Designing a minibinder against arsenate reductase

The target is arsenate reductase from Flavobacteriaceae, possibly a single domain of it.

Target sequence: MGVISTDKNEIKLFFHSESSIGKQVLAYVLASEKKILTIDISKTNVTGTQWVELAKGLGVSISDLIDQEHPDFVKNYGDHPNLDQEDWLKLLDKQPEVLTKPIAIIGNQYVQLESEADFVKYIEPDSKDVK

Starting binder sequence: SVVGALDRAHKALSLFAEPGSRIARLLADLRRRVDLLRGGRLSPRERRREIEEGVRIVREAAALAIRQFPDFRGISRYTVNVVLARYAAQ

Computed backbone of the complex, before any changes:
């Protein structure tokens, strides 16, 4: 179906390692016992087809993935930019740091991570399952 | 395993460790102890002692990280909790 591999026992994480939330999530990845496959978008090219699949899985548009409140963005494009999907995809490809939130795929579920708390609940130690 | 948890704690907390800092010195000590534990040459008493020291080091390094980097409080607590859970389970 999609171009991004999924596995019920696997977490995939798309993030920018130089962003504040990206650094926090990376620390959790390193500390976690869970199998987490990371895609650091500052170092790995994510294709337009992959971005479309991520947005579709999240139920959002490509433009919703982009930090449109940054002063430099508003200065260049205004408050209500009239960009099409290909323009947004080119922006993500050229400037991946504009990704507003890390994206996780847990099994076949797509989520945007608002904070470390959002990620922690998916990576809790297995001791919870021993009840 | 508790040794695996100590190793993961080392890697995660190393993201905050500036060269020459107290956190960096604690983590260098932790690395040495993890390597000893993995070597398989410790008596049961020595192994218990090294694990207990490793746990103490993780707790101290995490506490320093919380004070120095407030935005990393959650990750520091998570790291300690993983170590403590595996220590209690052994």
């Amino acid at each position: 179906m999609g171009v991004i591999s999924t596995d019920k026992n696997e977490i995939k994480l798309f993030f920018h390692s130089e962003s504040s939330i990206g650094k926090q999530v990376l620390a959790y990845v390193l500390a976690s016992e869970k199998k987490i496959l990371t895609i650091d978008i500052s170092k790995t090219n994510v294709t337009g087809t992959q971005w479309v699949e991520l947005a579709k899985g999240l139920g959002v548009s490509i433009s919703d993935l982009i930090d449109q409140e940054h002063p430099d963005f508003v200065k260049n494009y205004g408050d209500h930019p009239n960009l099409d999907q290909e323009d947004w995809l080119k922006l993500l490809d050229k400037q991946p740091e504009v990704l507003t939130k890390p994206i996780a795929i847990i099994g076949n579920q797509y989520v945007q991570l608002e904070s470390e708390a959002d990620f922690v609940k998916y990576i809790e130690p297995d001791s919870k399952d021993v009840k | 395993s508790v040794v695996g948890a100590l190793d993961r704690a080392h890697k995660a907390l190393s993201l905050f460790a500036e060269p020459g800092s107290r956190i960096a010195r604690l983590l260098a000590d932790l690395r040495r102890r993890v390597d000893l534990l993995r070597g398989g040459r410790l008596s049961p008493r020595e192994r218990r002692r090294e694990i207990e020291e490793g746990v103490r080091i993780v707790r101290e390094a995490a506490a320093l990280a919380i004070r120095q980097f407030p935005d990393f409080r959650g990750i520091s607590r998570y790291t300690v909790n993983v170590v403590l859970a595996r220590y209690a389970a052994q």

Every structure here, and every verdict on how a mutation affects binding, is computed rather than measured.

1. What happens when the binder takes p.Ala12Lys/p.Tyr78Phe, in helices 1 and 4? Predicted binding is reduced, and the starting sequence remains the working design. Binder Ala12 rests against target Leu30 and Ala31, while binder Tyr78 lies against target Tyr28, Ala31, Ser32 and Ile123 and hydrogen-bonds to the Ile123 backbone. The mutant cannot be placed reliably on the target. Lysine may be too large for the alanine's spot, and phenylalanine lacks the hydroxyl for that bond, but their effects cannot be separated.

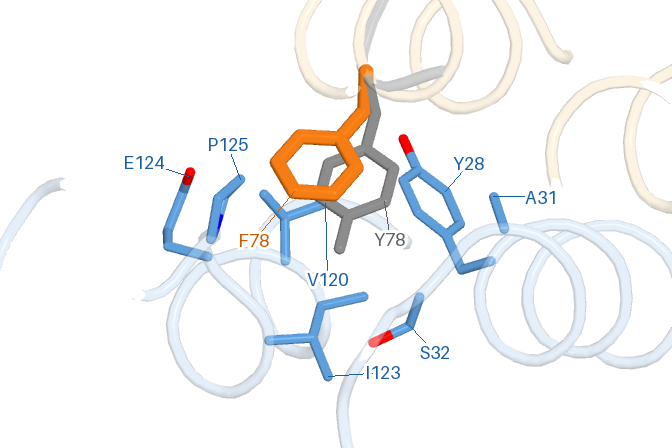
The p.Tyr78Phe mutation, overlaid on the earlier pose, with the old side chain in gray, the new one in orange, and target residues including Tyr28, Ser32 and Ile123 in blue. Each close-up shows one of several predicted models, with close polar atoms joined by dashes; a bond that most other predictions lack is treated as absent in the text.

2. How does the design fare with p.Arg86Leu in helix 4? This mutation reduces predicted binding and is dropped. The binder's Arg86 forms a salt bridge with target Glu33, and with leucine there, no dependable model of the complex emerges. A likely reason is that a hydrocarbon side chain cannot pair with the glutamate's negative charge.

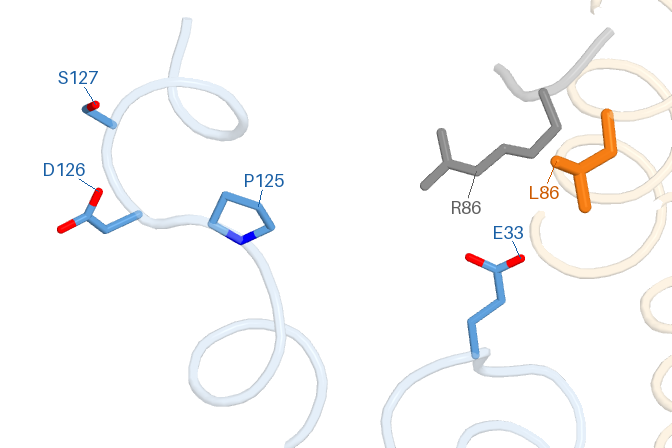
The p.Arg86Leu mutation beside target Glu33, Pro125, Asp126 and Ser127.

3. What does p.Lys11Thr do in helix 1? Predicted binding is reduced, so the lysine stays. Binder Lys11 only grazes target Leu30, yet the threonine version has no convincing placement on the target. So slight a contact hardly explains the result, although threonine branches close to the backbone and may suit the helix less well.

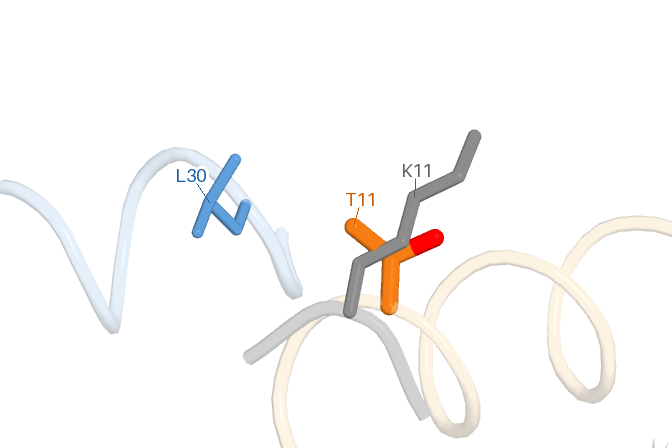
The p.Lys11Thr mutation near target Leu30.

4. What comes of p.Ala85Leu in helix 4? Predicted binding is improved, and this becomes the working design. The binder's Ala85 just brushes target Ser127, whereas leucine settles against Pro125 and Val130 in the same target loop. The longer side chain probably helps by covering nonpolar surface that a methyl group cannot reach.

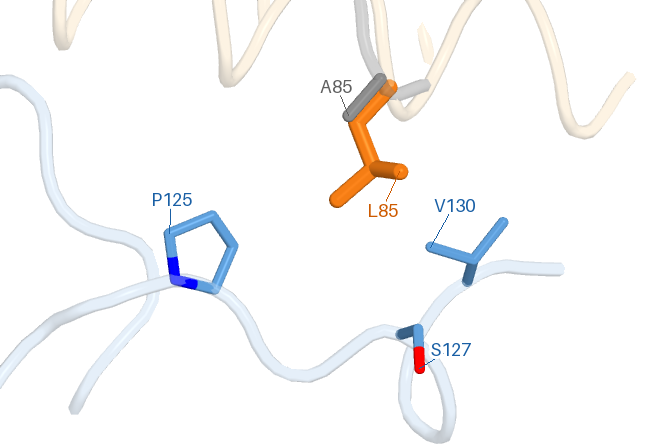
The p.Ala85Leu mutation with target Pro125, Ser127 and Val130.

5. How do helices 1 and 4 respond to p.Leu15Met/p.Tyr78Phe? Predicted binding is greatly reduced, and neither mutation is kept. Binder Leu15 sits against a nonpolar patch of target Leu26, Ala27 and Leu30. In the working design, binder Tyr78 hydrogen-bonds to both target Ser32 and the backbone of target Ile123. The mutant's position is uncertain, but phenylalanine could make neither bond, and flexible methionine may fit the patch less snugly. Suspicion falls on the hydroxyl, missing in design 1 too, though both designs carry a second mutation.

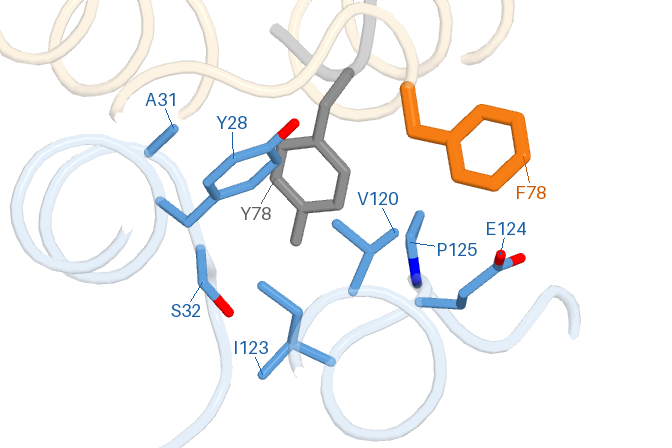
The p.Tyr78Phe mutation, overlaid on the earlier pose, near target Tyr28, Ser32, Ile123 and Pro125.

6. What is the effect of p.Ile75Pro in helix 4? It sharply reduces predicted binding, leaving the working design as it is. Binder Ile75 contacts target Ala27 and Tyr28, and its backbone hydrogen-bonds to that tyrosine. The proline version yields no trustworthy complex. Proline has no backbone amide hydrogen and restricts the chain's shape, so in this sequence it may upset the local fit.

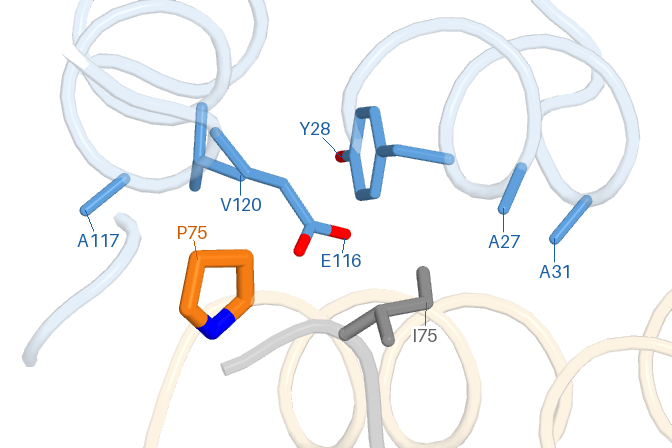
The p.Ile75Pro mutation among target residues including Ala27, Tyr28 and Ala31.

7. Where does p.Arg86Tyr, also in helix 4, lead? The result is greatly reduced predicted binding, and arginine is retained. Binder Arg86 now touches target Val130 as well as pairing with target Glu33, while the tyrosine mutant cannot be positioned with confidence. Neither leucine nor an aromatic ring replaces arginine well, which suggests that its positive charge matters.

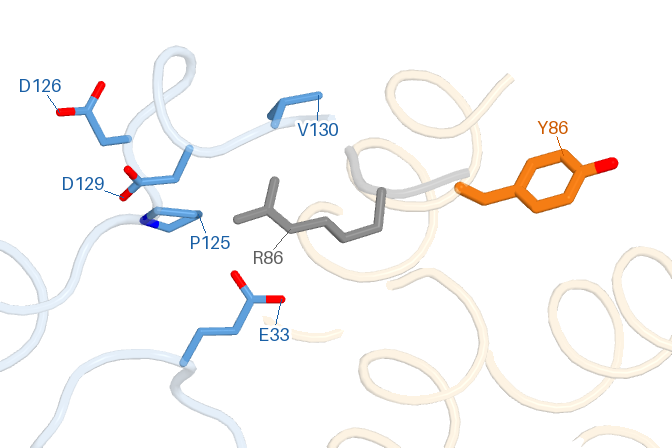
The p.Arg86Tyr mutation, overlaid on the earlier pose, near target Glu33, Asp126 and Val130.

8. What follows from p.Asp71Glu, in the loop before helix 4? Predicted binding is improved, and the mutation is carried forward. Binder Asp71 makes only glancing contact with target Gln24, and the glutamate has no consistent partner on the target. The side chain keeps its charge and grows by one methylene group, but the contacts do not explain the gain.

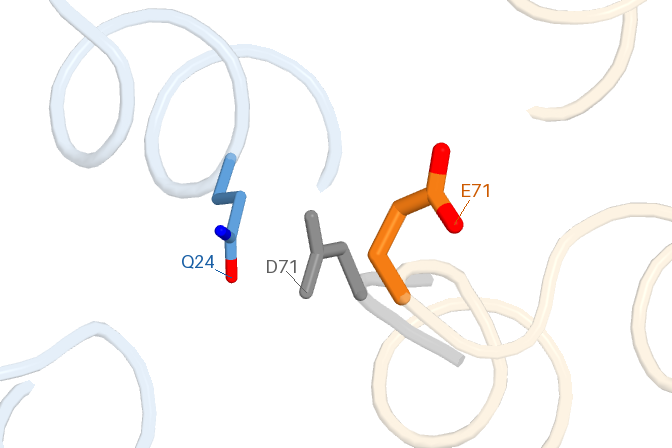
The p.Asp71Glu mutation near target Gln24.

9. What about p.His10Tyr/p.Arg22Glu, in helices 1 and 2? Together they improve predicted binding, and both join the working design. Neither binder position holds a lasting contact with the target, before or after. An effect on the binder's fold or overall charge is possible, and neither mutation can be credited alone.

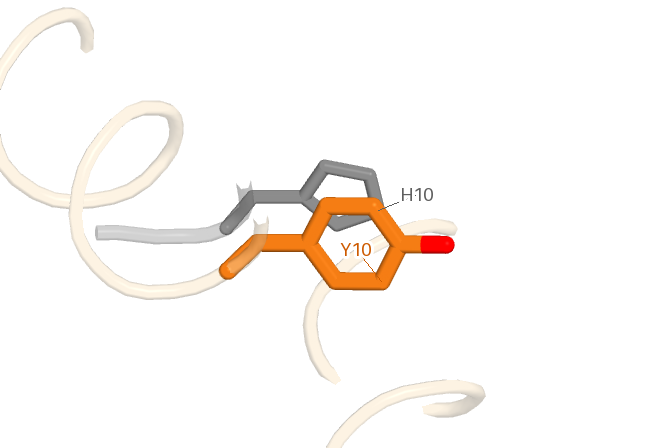
The p.His10Tyr mutation, with no target residue close enough to draw.

10. How does p.Arg8Met/p.Tyr78Val play out in helices 1 and 4? Predicted binding is reduced by a wide margin, and the pair is discarded. Binder Arg8 lies against target Ala31 and Glu33 and hydrogen-bonds to the backbone of target Ser32, while binder Tyr78 spans target Tyr28, Ala31, Ser32, Ile123 and Pro125. The mutant has no reliable bound arrangement. Methionine gives up arginine's charge and hydrogen-bond donors, and valine lacks tyrosine's ring and hydroxyl, so either could be responsible.

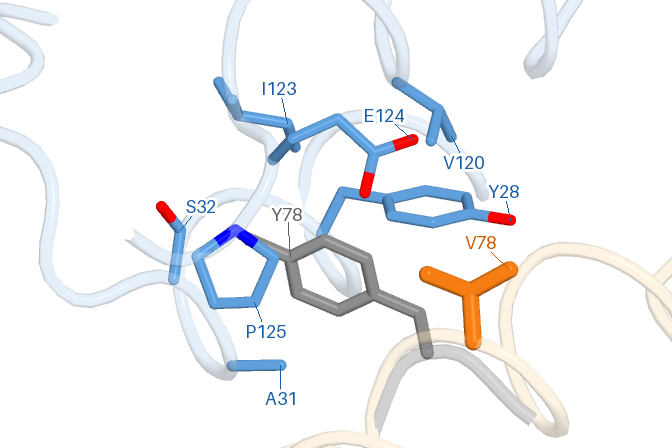
The p.Tyr78Val mutation, overlaid on the earlier pose, near target Tyr28, Ala31, Ser32 and Ile123.

11. What does the charge reversal p.Arg38Glu do in helix 2? Predicted binding is essentially unchanged, and the working design keeps its arginine. Neither side chain steadily engages the target, which may be why either charge is tolerated.

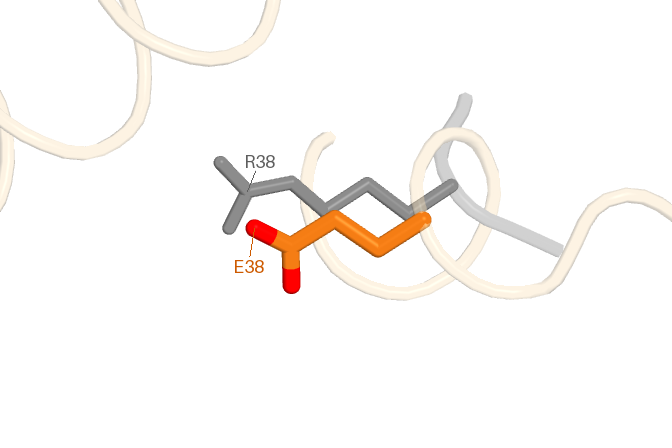
The p.Arg38Glu mutation, with no target residue in drawing range.

12. How does helix 4 take p.Ser76Leu? Predicted binding is reduced, so serine stays. Neither residue maintains contact with the target, but over in helix 1, binder Leu15 loses its contact with target Leu26. The bulkier side chain may shift how the binder sits, an indirect effect that the contacts only suggest.

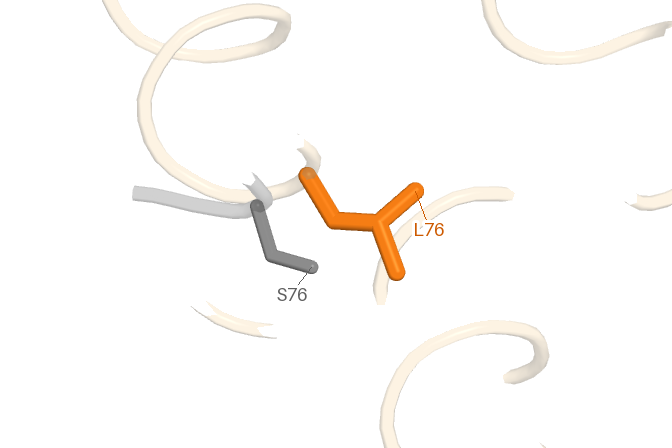
The p.Ser76Leu mutation, with no target residue near enough to show.

13. What results from p.Gly54Ser in helix 3? It leaves predicted binding about the same and is not adopted. Glycine and serine alike have no stable target contact, and the binder appears to have room for the small addition.

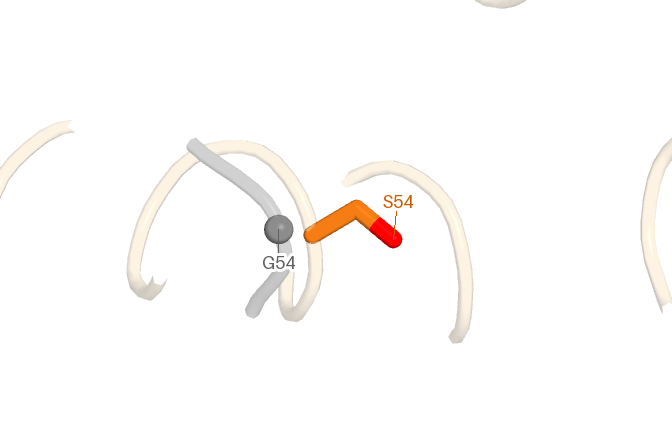
The p.Gly54Ser mutation, with no target residue close enough to draw.

14. What happens with p.Arg77Glu in helix 4? Predicted binding is roughly unchanged, and the working design stands. Although it neighbors the binder's Tyr78, this position forms no persistent target contact with either charge. Adjacent side chains in a helix point about a hundred degrees apart, which plausibly accounts for the tolerance.

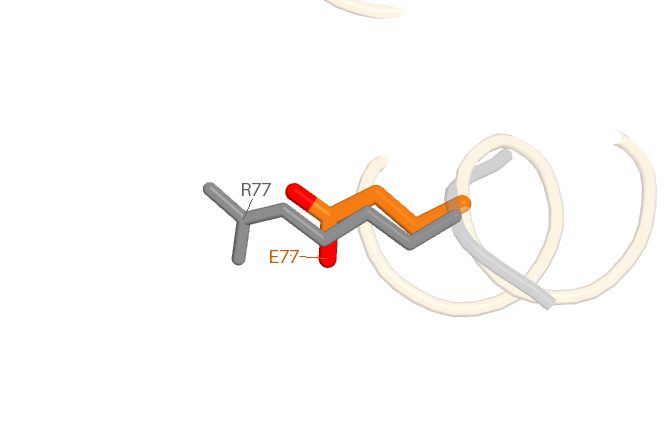
The p.Arg77Glu mutation, with no target residue in drawing range.

15. What does p.Phe69His/p.Ile75Pro bring to helix 4 and the loop before it? Predicted binding is strongly reduced, and both mutations are set aside. Binder position 69 has no regular target contact in either form. Binder Pro75 keeps neither the isoleucine's packing against target Ala27 and Tyr28 nor its backbone hydrogen bond. Binder Phe72 gains a contact with target Gln24, but binder Val82 parts from target Glu33, suggesting that helix 4 is less well seated in this sequence.

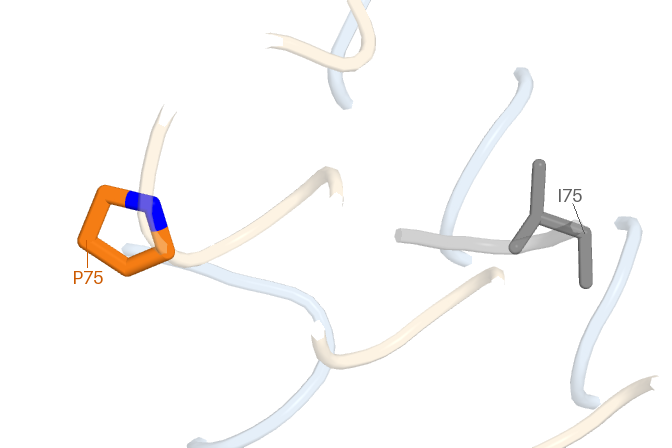
The p.Ile75Pro mutation, with the old binder overlaid on the new pose and no target residue near enough to show.

16. What does p.Leu26Lys/p.Ala61Val/p.Ile75Pro bring to helices 2, 3 and 4? Predicted binding is improved, and all three enter the working design. Binder positions 26 and 61 have no sustained target contact before or after. This time binder Pro75 nestles against target Ala27 and Tyr28, although the backbone hydrogen bonds from binder positions 74 and 75 to that tyrosine are gone. The preceding loop engages instead: the backbone of binder Glu71 hydrogen-bonds to target Gln24, and binder Phe72 leans on target Lys23 and Gln24. Given designs 6 and 15, proline's effect seems to depend on its company. The other mutations may help the fold accommodate it, but no single one can take the credit.

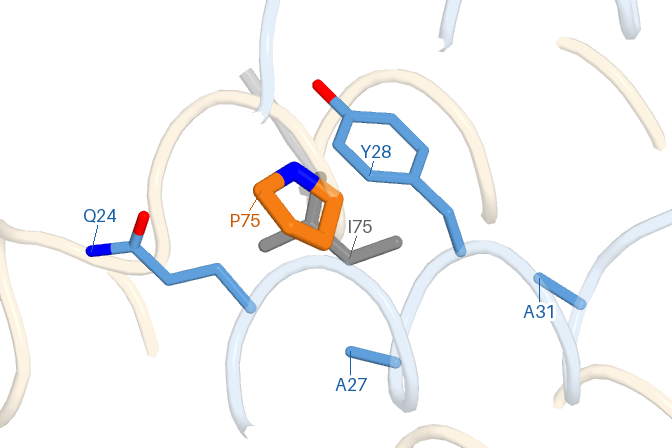
The p.Ile75Pro mutation with target Gln24, Ala27, Tyr28 and Ala31.

Design 16 is the best overall, with predicted binding greatly improved over the start. It carries p.His10Tyr/p.Arg22Glu/p.Leu26Lys/p.Ala61Val/p.Asp71Glu/p.Ile75Pro/p.Ala85Leu.

Final binder sequence: SVVGALDRAYKALSLFAEPGSEIARKLADLRRRVDLLRGGRLSPRERRREIEEGVRIVREVAALAIRQFPEFRGPSRYTVNVVLLRYAAQ

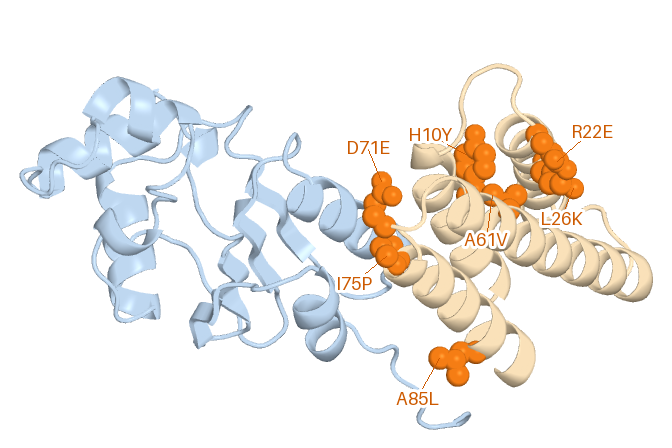
The whole final complex, with the target in pale blue, the binder in pale orange, and side chains that differ from the start as orange spheres.

What, then, does this target want from a binder? The predictions favor nonpolar side chains over the target helix bearing Ala27, Tyr28, Leu30 and Ala31. The binder supplies a small Ala12, a larger Leu15 and Pro75, with Thr79 alongside. Binder Tyr78 links that helix to target Ser32 and Ile123 through its ring and hydrogen bonds. Binder Leu85 extends the packing to target Pro125, while binder Glu71 and Phe72 engage the region of target Lys23 and Gln24.

The predictions also favor positive charge beside target Glu33, which forms salt bridges with binder Arg8 and Arg86 and touches binder Val82. On the binder, they disfavor leucine or tyrosine at 86, threonine at 11 and leucine at 76. They argue for keeping Arg8, Ala12, Leu15 and Tyr78 too, though these are only ever mutated in pairs. Proline at 75 is favored only alongside binder Lys26 and Val61, and in the other sequences tried, the designs with isoleucine fare much better.